The target was holo-[acyl-carrier-protein] synthase from a Bacillota bacterium.

Target sequence: MIHAGGLGVTFGIGVDVVDLPRIAKVLERFPQRFPERILSPREMDYCQRGRNFLGALAGRFAAKEAVMKALGVGLGQGISWQDIEILNENTGRPVVYLHGGLKTMAAKLGVGTILISISHGEVCAVAQALALRSGVGEI

Starting nanobody, numbered sequentially along the chain: QVQLVESGGGLVQAGDSLRLSCAASGRTSGIFLMGWFRQAPGKERERVASISVKGGSTDYADSVKGRFTISRDNAKRTLYLQMNTLKPEDTAVYYCAAYSTSGTNYWGQGTQVTVSS

All the structures and binding effects here were computed, and none was measured.

## Design 1: T101M + G103N

We began in the binder's CDR3, where Thr101 lay against the target's Glu28 and Gly103 skimmed its Arg51 to Leu54 stretch. The T101M + G103N variant was predicted to engage the target far less strongly than its parent, the starting nanobody. No reliable pose emerged. Both swaps added bulk and may have crowded the loop, but their effects could not be separated.

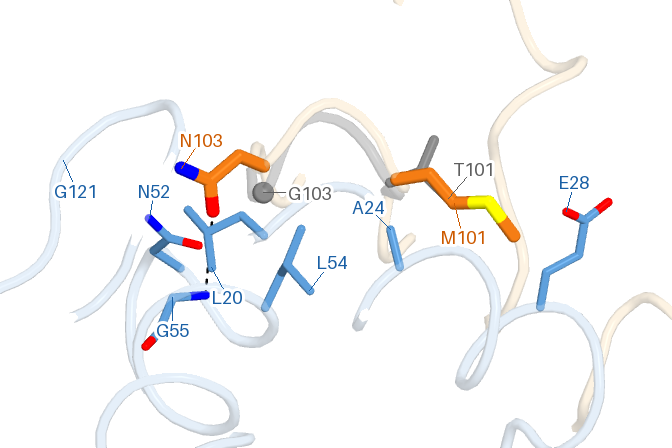
T101M + G103N near the target's Glu28, Asn52 and Leu54, with old side chains gray, new ones orange and target residues blue. In every panel, a dashed line is a polar contact in that particular model; some don't hold up in repeat predictions, and the text doesn't count them.

## Design 2: G103W

Here Gly103, lightly touching the target's Asn52 and Leu54, became tryptophan on its own. Relative to the parent, G103W was computed to bind far worse, and it had no dependable pose. Glycine lets a backbone bend tightly and approach a surface closely, and the large indole may have prevented either.

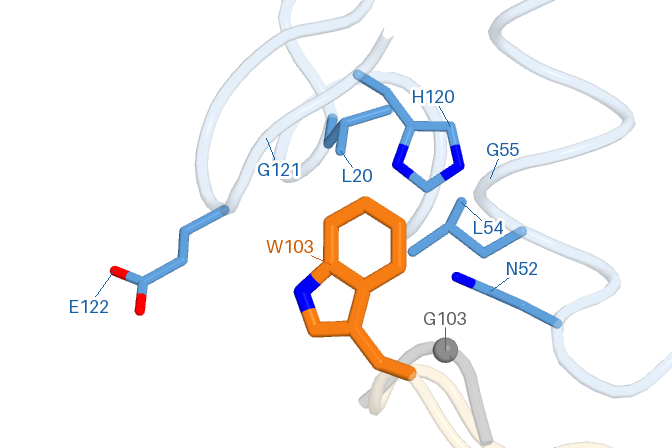
G103W beside the target's Asn52, Leu54 and Gly55.

## Design 3: L33A + Y99G

The binder's Leu33, in CDR1, grazed the target's Pro31, Gln32 and Gln48. Its Tyr99, in CDR3, leaned on Gln48 and Phe53 and hydrogen-bonded to the Gln48 backbone. Carrying L33A + Y99G, the binder was expected to attach far less firmly than the parent. The model could not place it with confidence. Trimming both side chains may have left too little to meet Gln48.

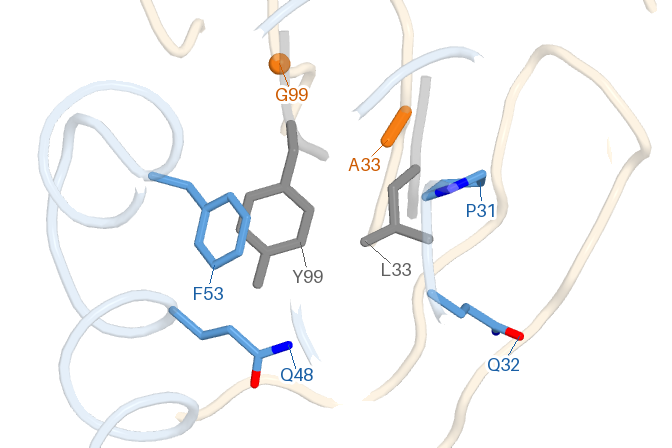
L33A + Y99G with the target's Pro31, Gln32, Gln48 and Phe53.

## Design 4: F32Y + T104S

Phe32, in the binder's CDR1, rested on a hydrophobic patch formed by the target's Leu27, Pro31 and Phe53, while Thr104 in CDR3 only brushed Arg51. The F32Y + T104S variant was predicted to bind about as well as the parent, and we kept the parent.

Tyr32 held on to Leu27 and Pro31 but traded Phe53 for Glu28, and Ser104 still brushed Arg51. The binder's Leu33 gained contact with Pro31, and Ser57 gained a hydrogen bond to Gln32. Gains and losses seem to have balanced.

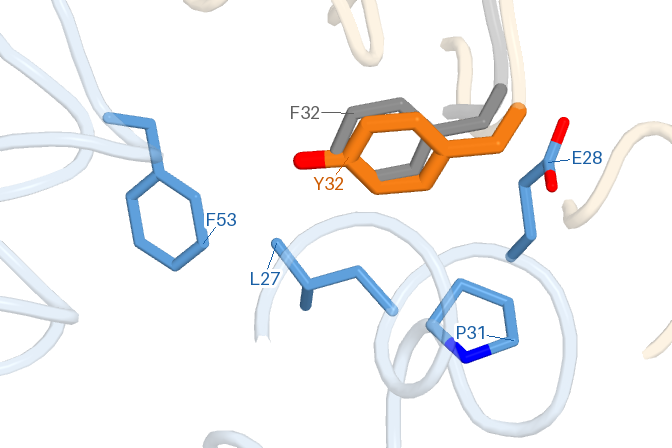
F32Y among the target's Leu27, Glu28, Pro31 and Phe53.

## Design 5: S57L + T58N

In the binder's CDR2, Ser57 made a backbone hydrogen bond with the target's Gln32, which Thr58 just reached. The S57L + T58N variant engaged the target far less strongly than the parent in the prediction, and its placement was uncertain. Perhaps the pair disturbed the backbone presented to Gln32, though either swap could have been responsible.

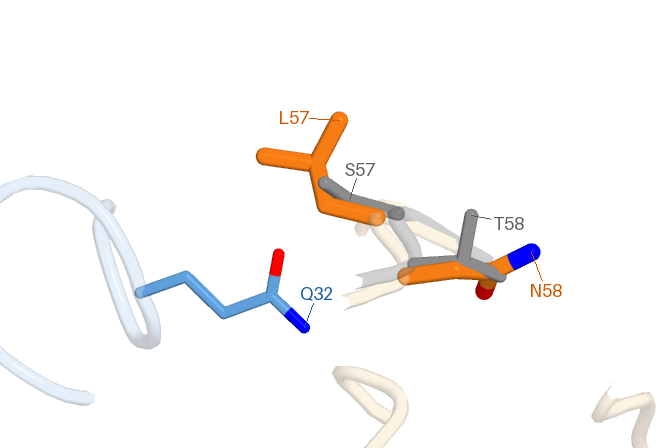
S57L + T58N near the target's Gln32.

## Design 6: I51L + S57T

This design paired a subtler swap at Ser57, the backbone partner of the target's Gln32, with one at CDR2's Ile51, which hardly met that residue. Relative to the parent, I51L + S57T was predicted to bind worse. There was no trustworthy pose. Both swaps altered side-chain branching, which might have shifted the loop, but the contacts offered no clear explanation.

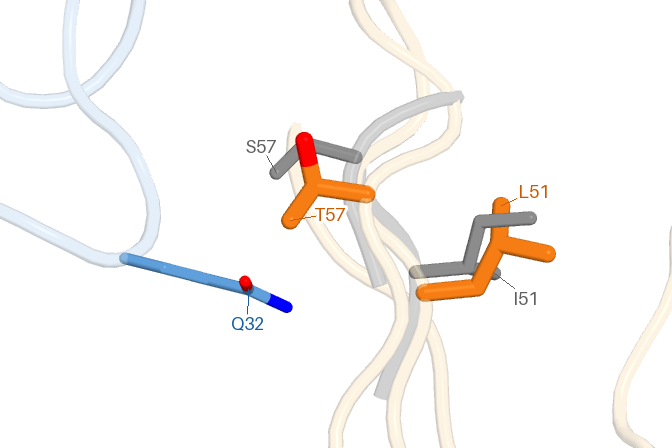
I51L + S57T near the target's Gln32.

## Design 7: S57P

Next Ser57 alone was replaced, at the same backbone link to the target's Gln32. Carrying S57P, the binder was predicted to attach less firmly than the parent, with no settled pose. Proline restricts the backbone and lacks an amide hydrogen. Since all three replacements appeared in poorer designs, this position may have suited a small, adaptable residue.

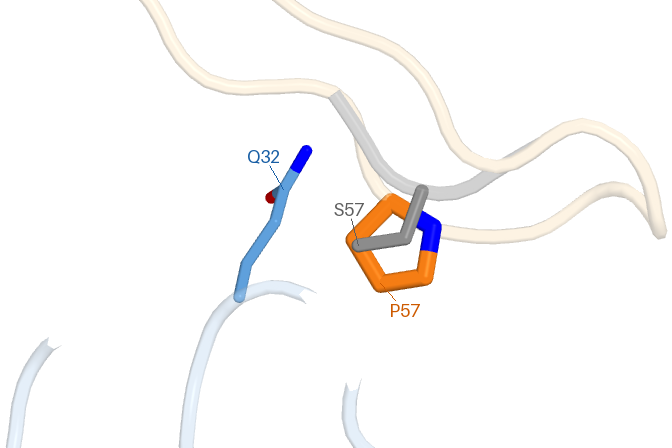
S57P laid onto the parent's pose, beside the target's Gln32.

## Design 8: S50Q + I51Y

The binder's Ser50 and Ile51, at the start of CDR2, had only glancing contact with the target's Gln32. The S50Q + I51Y variant was expected to bind worse than the parent, and could not be positioned reliably. Such faint contacts did not explain the loss, although larger side chains might have disturbed the base of the loop.

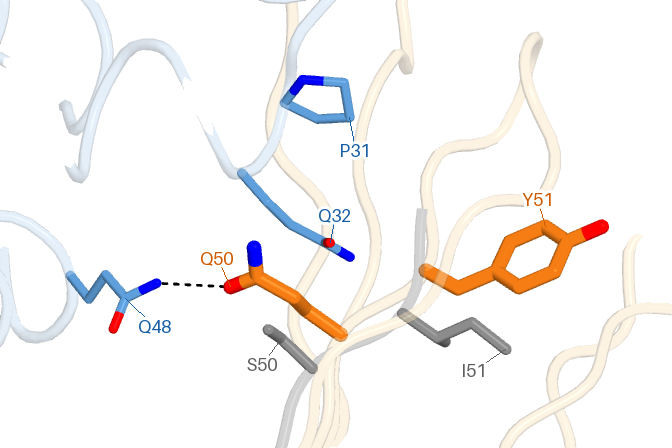
S50Q + I51Y with the target's Pro31, Gln32 and Gln48.

## Design 9: Y99G

We returned to Tyr99 with a single swap, removing the ring that lay against the target's Gln48 and Phe53. The Y99G variant was modelled as engaging the target far less strongly than the parent. No credible pose was found, so this swap looked damaging even without L33A. Glycine offered no side chain to bond with Gln48, and it may also have loosened CDR3.

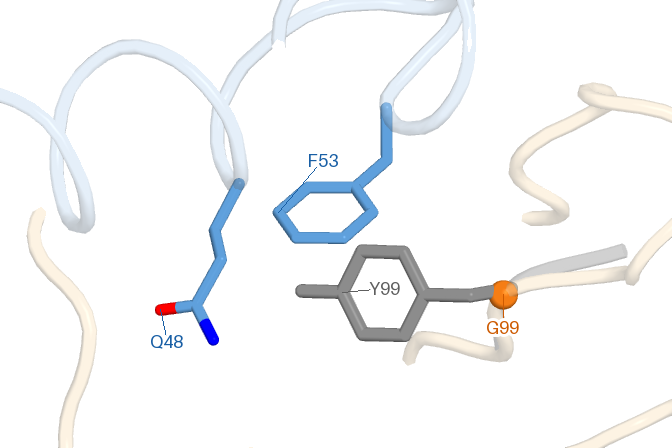
Y99G facing the target's Gln48 and Phe53.

## Design 10: Y99S + T101S

Two CDR3 residues became serine: Tyr99, which contacted the target's Gln48 and Phe53, and Thr101, which contacted Glu28. Relative to the parent, Y99S + T101S was predicted to bind far better, and it became the new parent.

Ser99 hydrogen-bonded to Gln48, and Ser101 sat against Pro31. The changes spread well beyond these two. The binder's Phe32 gained contact with Pro35, Leu33 reached Met44, and Lys54 formed a backbone hydrogen bond with Gln32. In exchange, its Phe37 lost contact with Arg49, Glu44 lost its salt bridge to that arginine, and Ser52 left Pro31.

Smaller side chains apparently let the binder settle differently, while serine, unlike glycine, kept a hydroxyl for Gln48. Neither swap was tried alone, so the credit belonged to the pair.

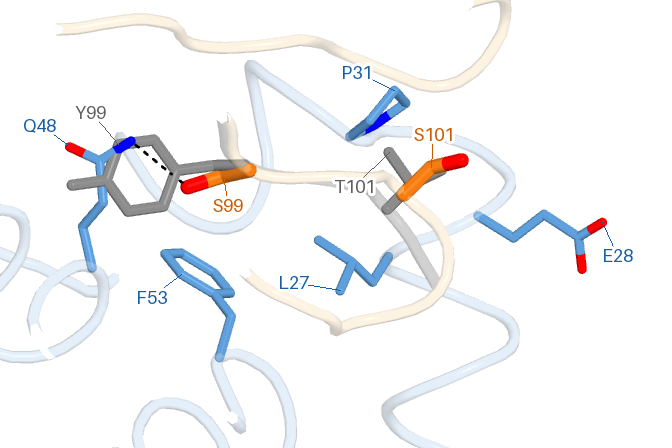
Y99S + T101S with the old binder laid onto the new pose, near the target's Glu28, Pro31, Gln48 and Phe53.

## Design 11: F32Y

In the new parent, the binder's Phe32 nestled among the target's Leu27, Pro31, Gln32, Pro35 and Phe53. Carrying F32Y, the binder was expected to attach far less firmly, and it had no reliable pose. Tyrosine had been tolerated alongside T104S in the starting nanobody. The ring now seemed more enclosed, perhaps leaving neither room nor a partner for a hydroxyl.

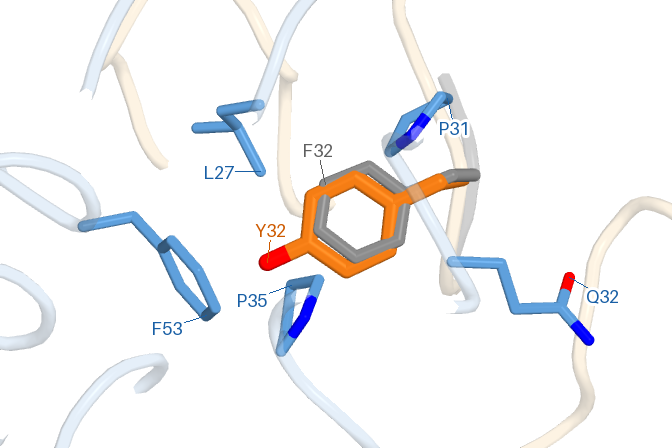
F32Y laid onto the parent's pose, among the target's Leu27, Pro31, Pro35 and Phe53.

## Design 12: F32L

The same Phe32, seated between the target's prolines, Leu27 and Phe53, now became leucine. The F32L variant was computed to bind far worse than the parent. Its placement was unresolved. Hydrophobicity alone was apparently not enough, and a branched side chain may have failed to cover the patch as a flat ring did.

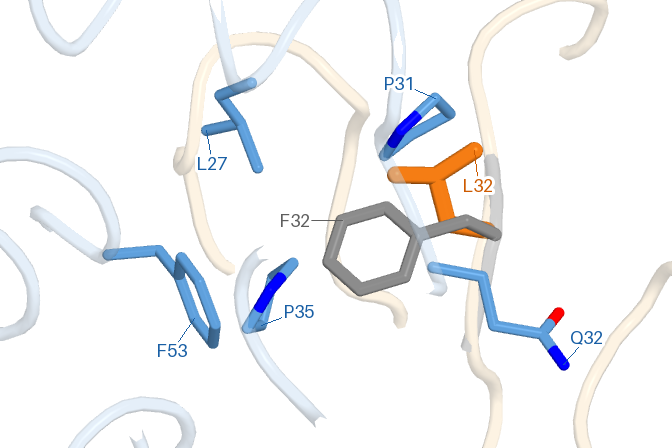
F32L laid onto the parent's pose, among the target's Leu27, Pro31, Pro35 and Phe53.

## Design 13: S52L

Ser52, in the binder's CDR2, now lay against the target's Gln32. The S52L variant was predicted to engage the target more strongly than the parent, and it took over that role.

Leu52 kept Gln32 and extended to Glu36, plausibly covering the nonpolar stems of those polar side chains. Elsewhere, the binder's Leu33 gained a backbone hydrogen bond with Gln48, Phe37 recovered its contact with Arg49, and Ser50 hydrogen-bonded to Asp45. A little added reach seems to have seated the whole face more snugly.

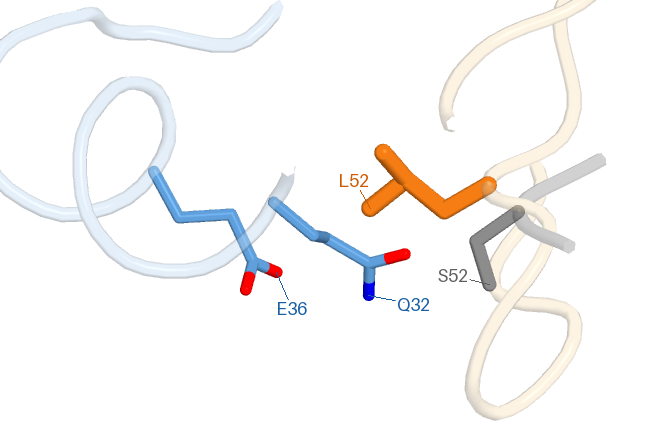
S52L against the target's Gln32 and Glu36.

## Design 14: N105Y

The binder's Asn105, in CDR3, hydrogen-bonded to the backbones of the target's Cys47, Gln48 and Gly50. It also paired with Arg51 backbone to backbone and lay against Phe53. Relative to the parent, N105Y was expected to bind far worse, with no convincing pose. A compact amide can both donate and accept hydrogen bonds in a tight turn, and tyrosine was unlikely to reproduce that network.

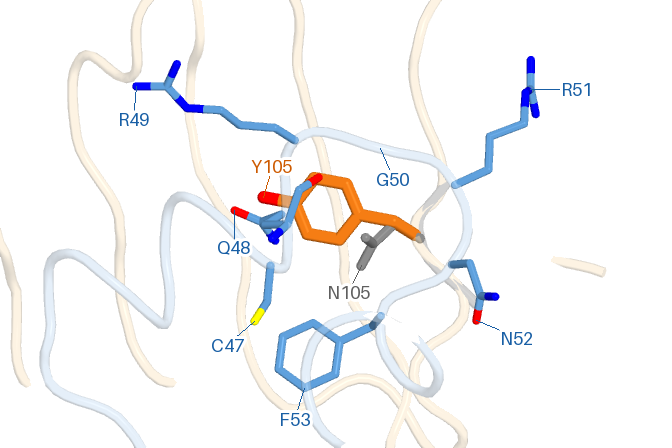
N105Y laid onto the parent's pose, beside the target's Cys47 to Phe53 segment.

## Design 15: L52Y + G103F

The binder's Leu52 spanned the target's Gln32 and Glu36, while Gly103 now formed main-chain hydrogen bonds with Phe53 and Leu54. Carrying L52Y + G103F, the binder was predicted to attach far less firmly than the parent.

This design did have a pose to inspect. Phe103 pressed against Ala24, Leu27 and Leu54 and kept the Phe53 bond, but lost the one to Leu54. Tyr52 kept only Gln32. The binder's Ser57 gained a hydrogen bond to Gln32, but Phe32 lost Gln32 and Pro35, and Leu33 lost Met44. One or both new rings may have levered CDR1 away, at a cost the extra hydrophobic contact did not repay.

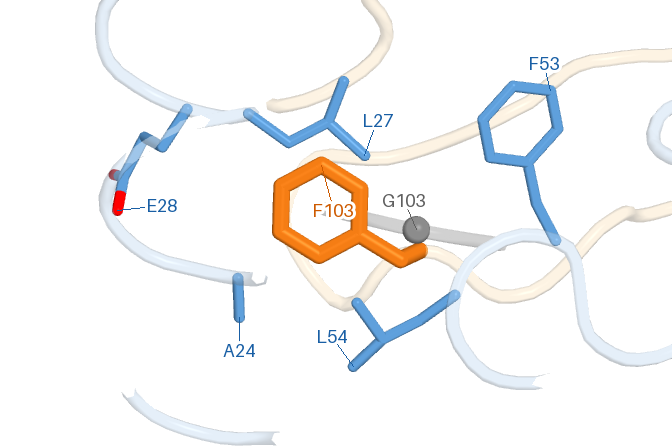
G103F near the target's Ala24, Leu27, Phe53 and Leu54.

## Design 16: G35H + D59L

Gly35, in the binder's CDR1, scarcely reached the target's Gln48, and Asp59 in CDR2 sat near the similarly charged Asp45. The G35H + D59L variant was predicted to bind far worse than the parent, and the model found no secure placement. Any relief from charge repulsion may have been outweighed by crowding from histidine, but the pairing left the effect of D59L unknown.

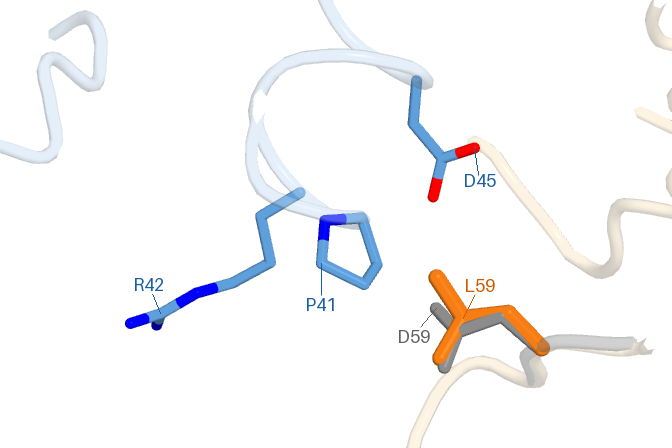
D59L laid onto the parent's pose, near the target's Pro41, Arg42 and Asp45.

## Design 17: F32Y + G103D

These swaps involved the binder's Phe32, on the target's patch around Pro31 and Pro35, and Gly103, bonded to the backbones of Phe53 and Leu54. The F32Y + G103D variant was computed to engage the target far less strongly than the parent, and gave no dependable pose. Both were plausible culprits: F32Y had already hurt in design 11, and every replacement of Gly103 had come with a large predicted loss.

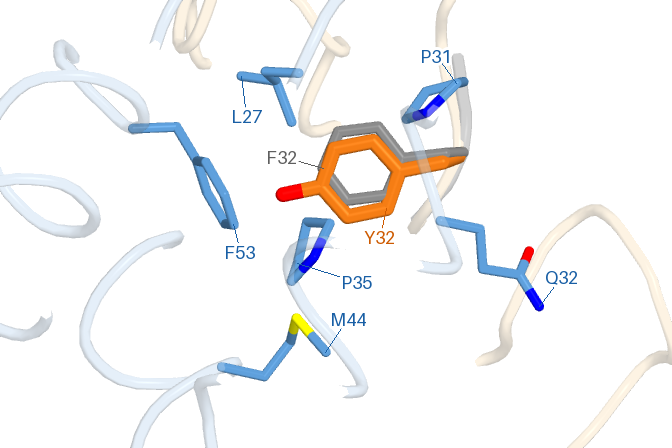
F32Y laid onto the parent's pose, among the target's Leu27, Pro31, Pro35 and Phe53.

## What this target wanted

The best overall was design 13, carrying S52L + Y99S + T101S. It was predicted to bind far better than the starting nanobody, with a confidently modelled interface.

Final sequence: QVQLVESGGGLVQAGDSLRLSCAASGRTSGIFLMGWFRQAPGKERERVASILVKGGSTDYADSVKGRFTISRDNAKRTLYLQMNTLKPEDTAVYYCAASSSSGTNYWGQGTQVTVSS

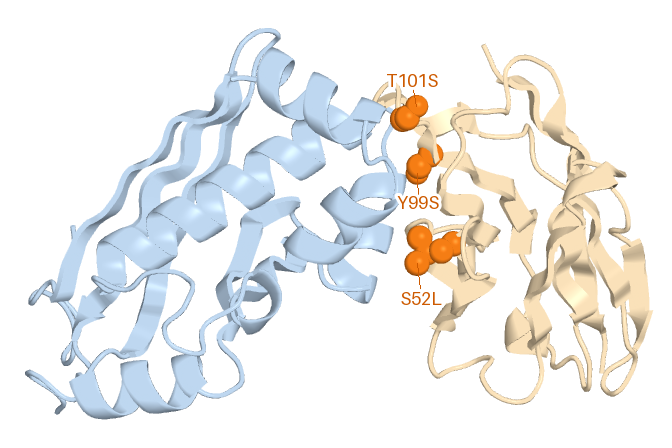
The final complex, with the target pale blue, the binder pale orange and the side chains changed by S52L + Y99S + T101S as orange spheres.

The predictions favored a compact CDR3 lying close to the target. That meant asparagine at 105 to bond with the backbone around Gly50, glycine at 103 to pair with Phe53 and Leu54, and serines together at 99 and 101, facing Gln48 and Pro31.

Beside that loop, they favored hydrophobic side chains of particular shapes: phenylalanine at 32 for the target's Leu27, Pro31, Pro35 and Phe53, and leucine at 52 across Gln32 and Glu36. The binder's Leu33 met Met44 and Gln48, its framework Phe37 and Trp107 lay against Arg49, and its Arg47 and Ser50 supplied a salt bridge and a hydrogen bond to Asp45. None of these supporting residues was tested alone.

The predictions argued against a side chain at 103, a ring at 105, glycine at 99, proline at 57 and, in the improved binder, tyrosine or leucine at 32. Above all, they favored keeping the close backbone fit, and adding bulk only where it extended a contact without displacing its neighbours.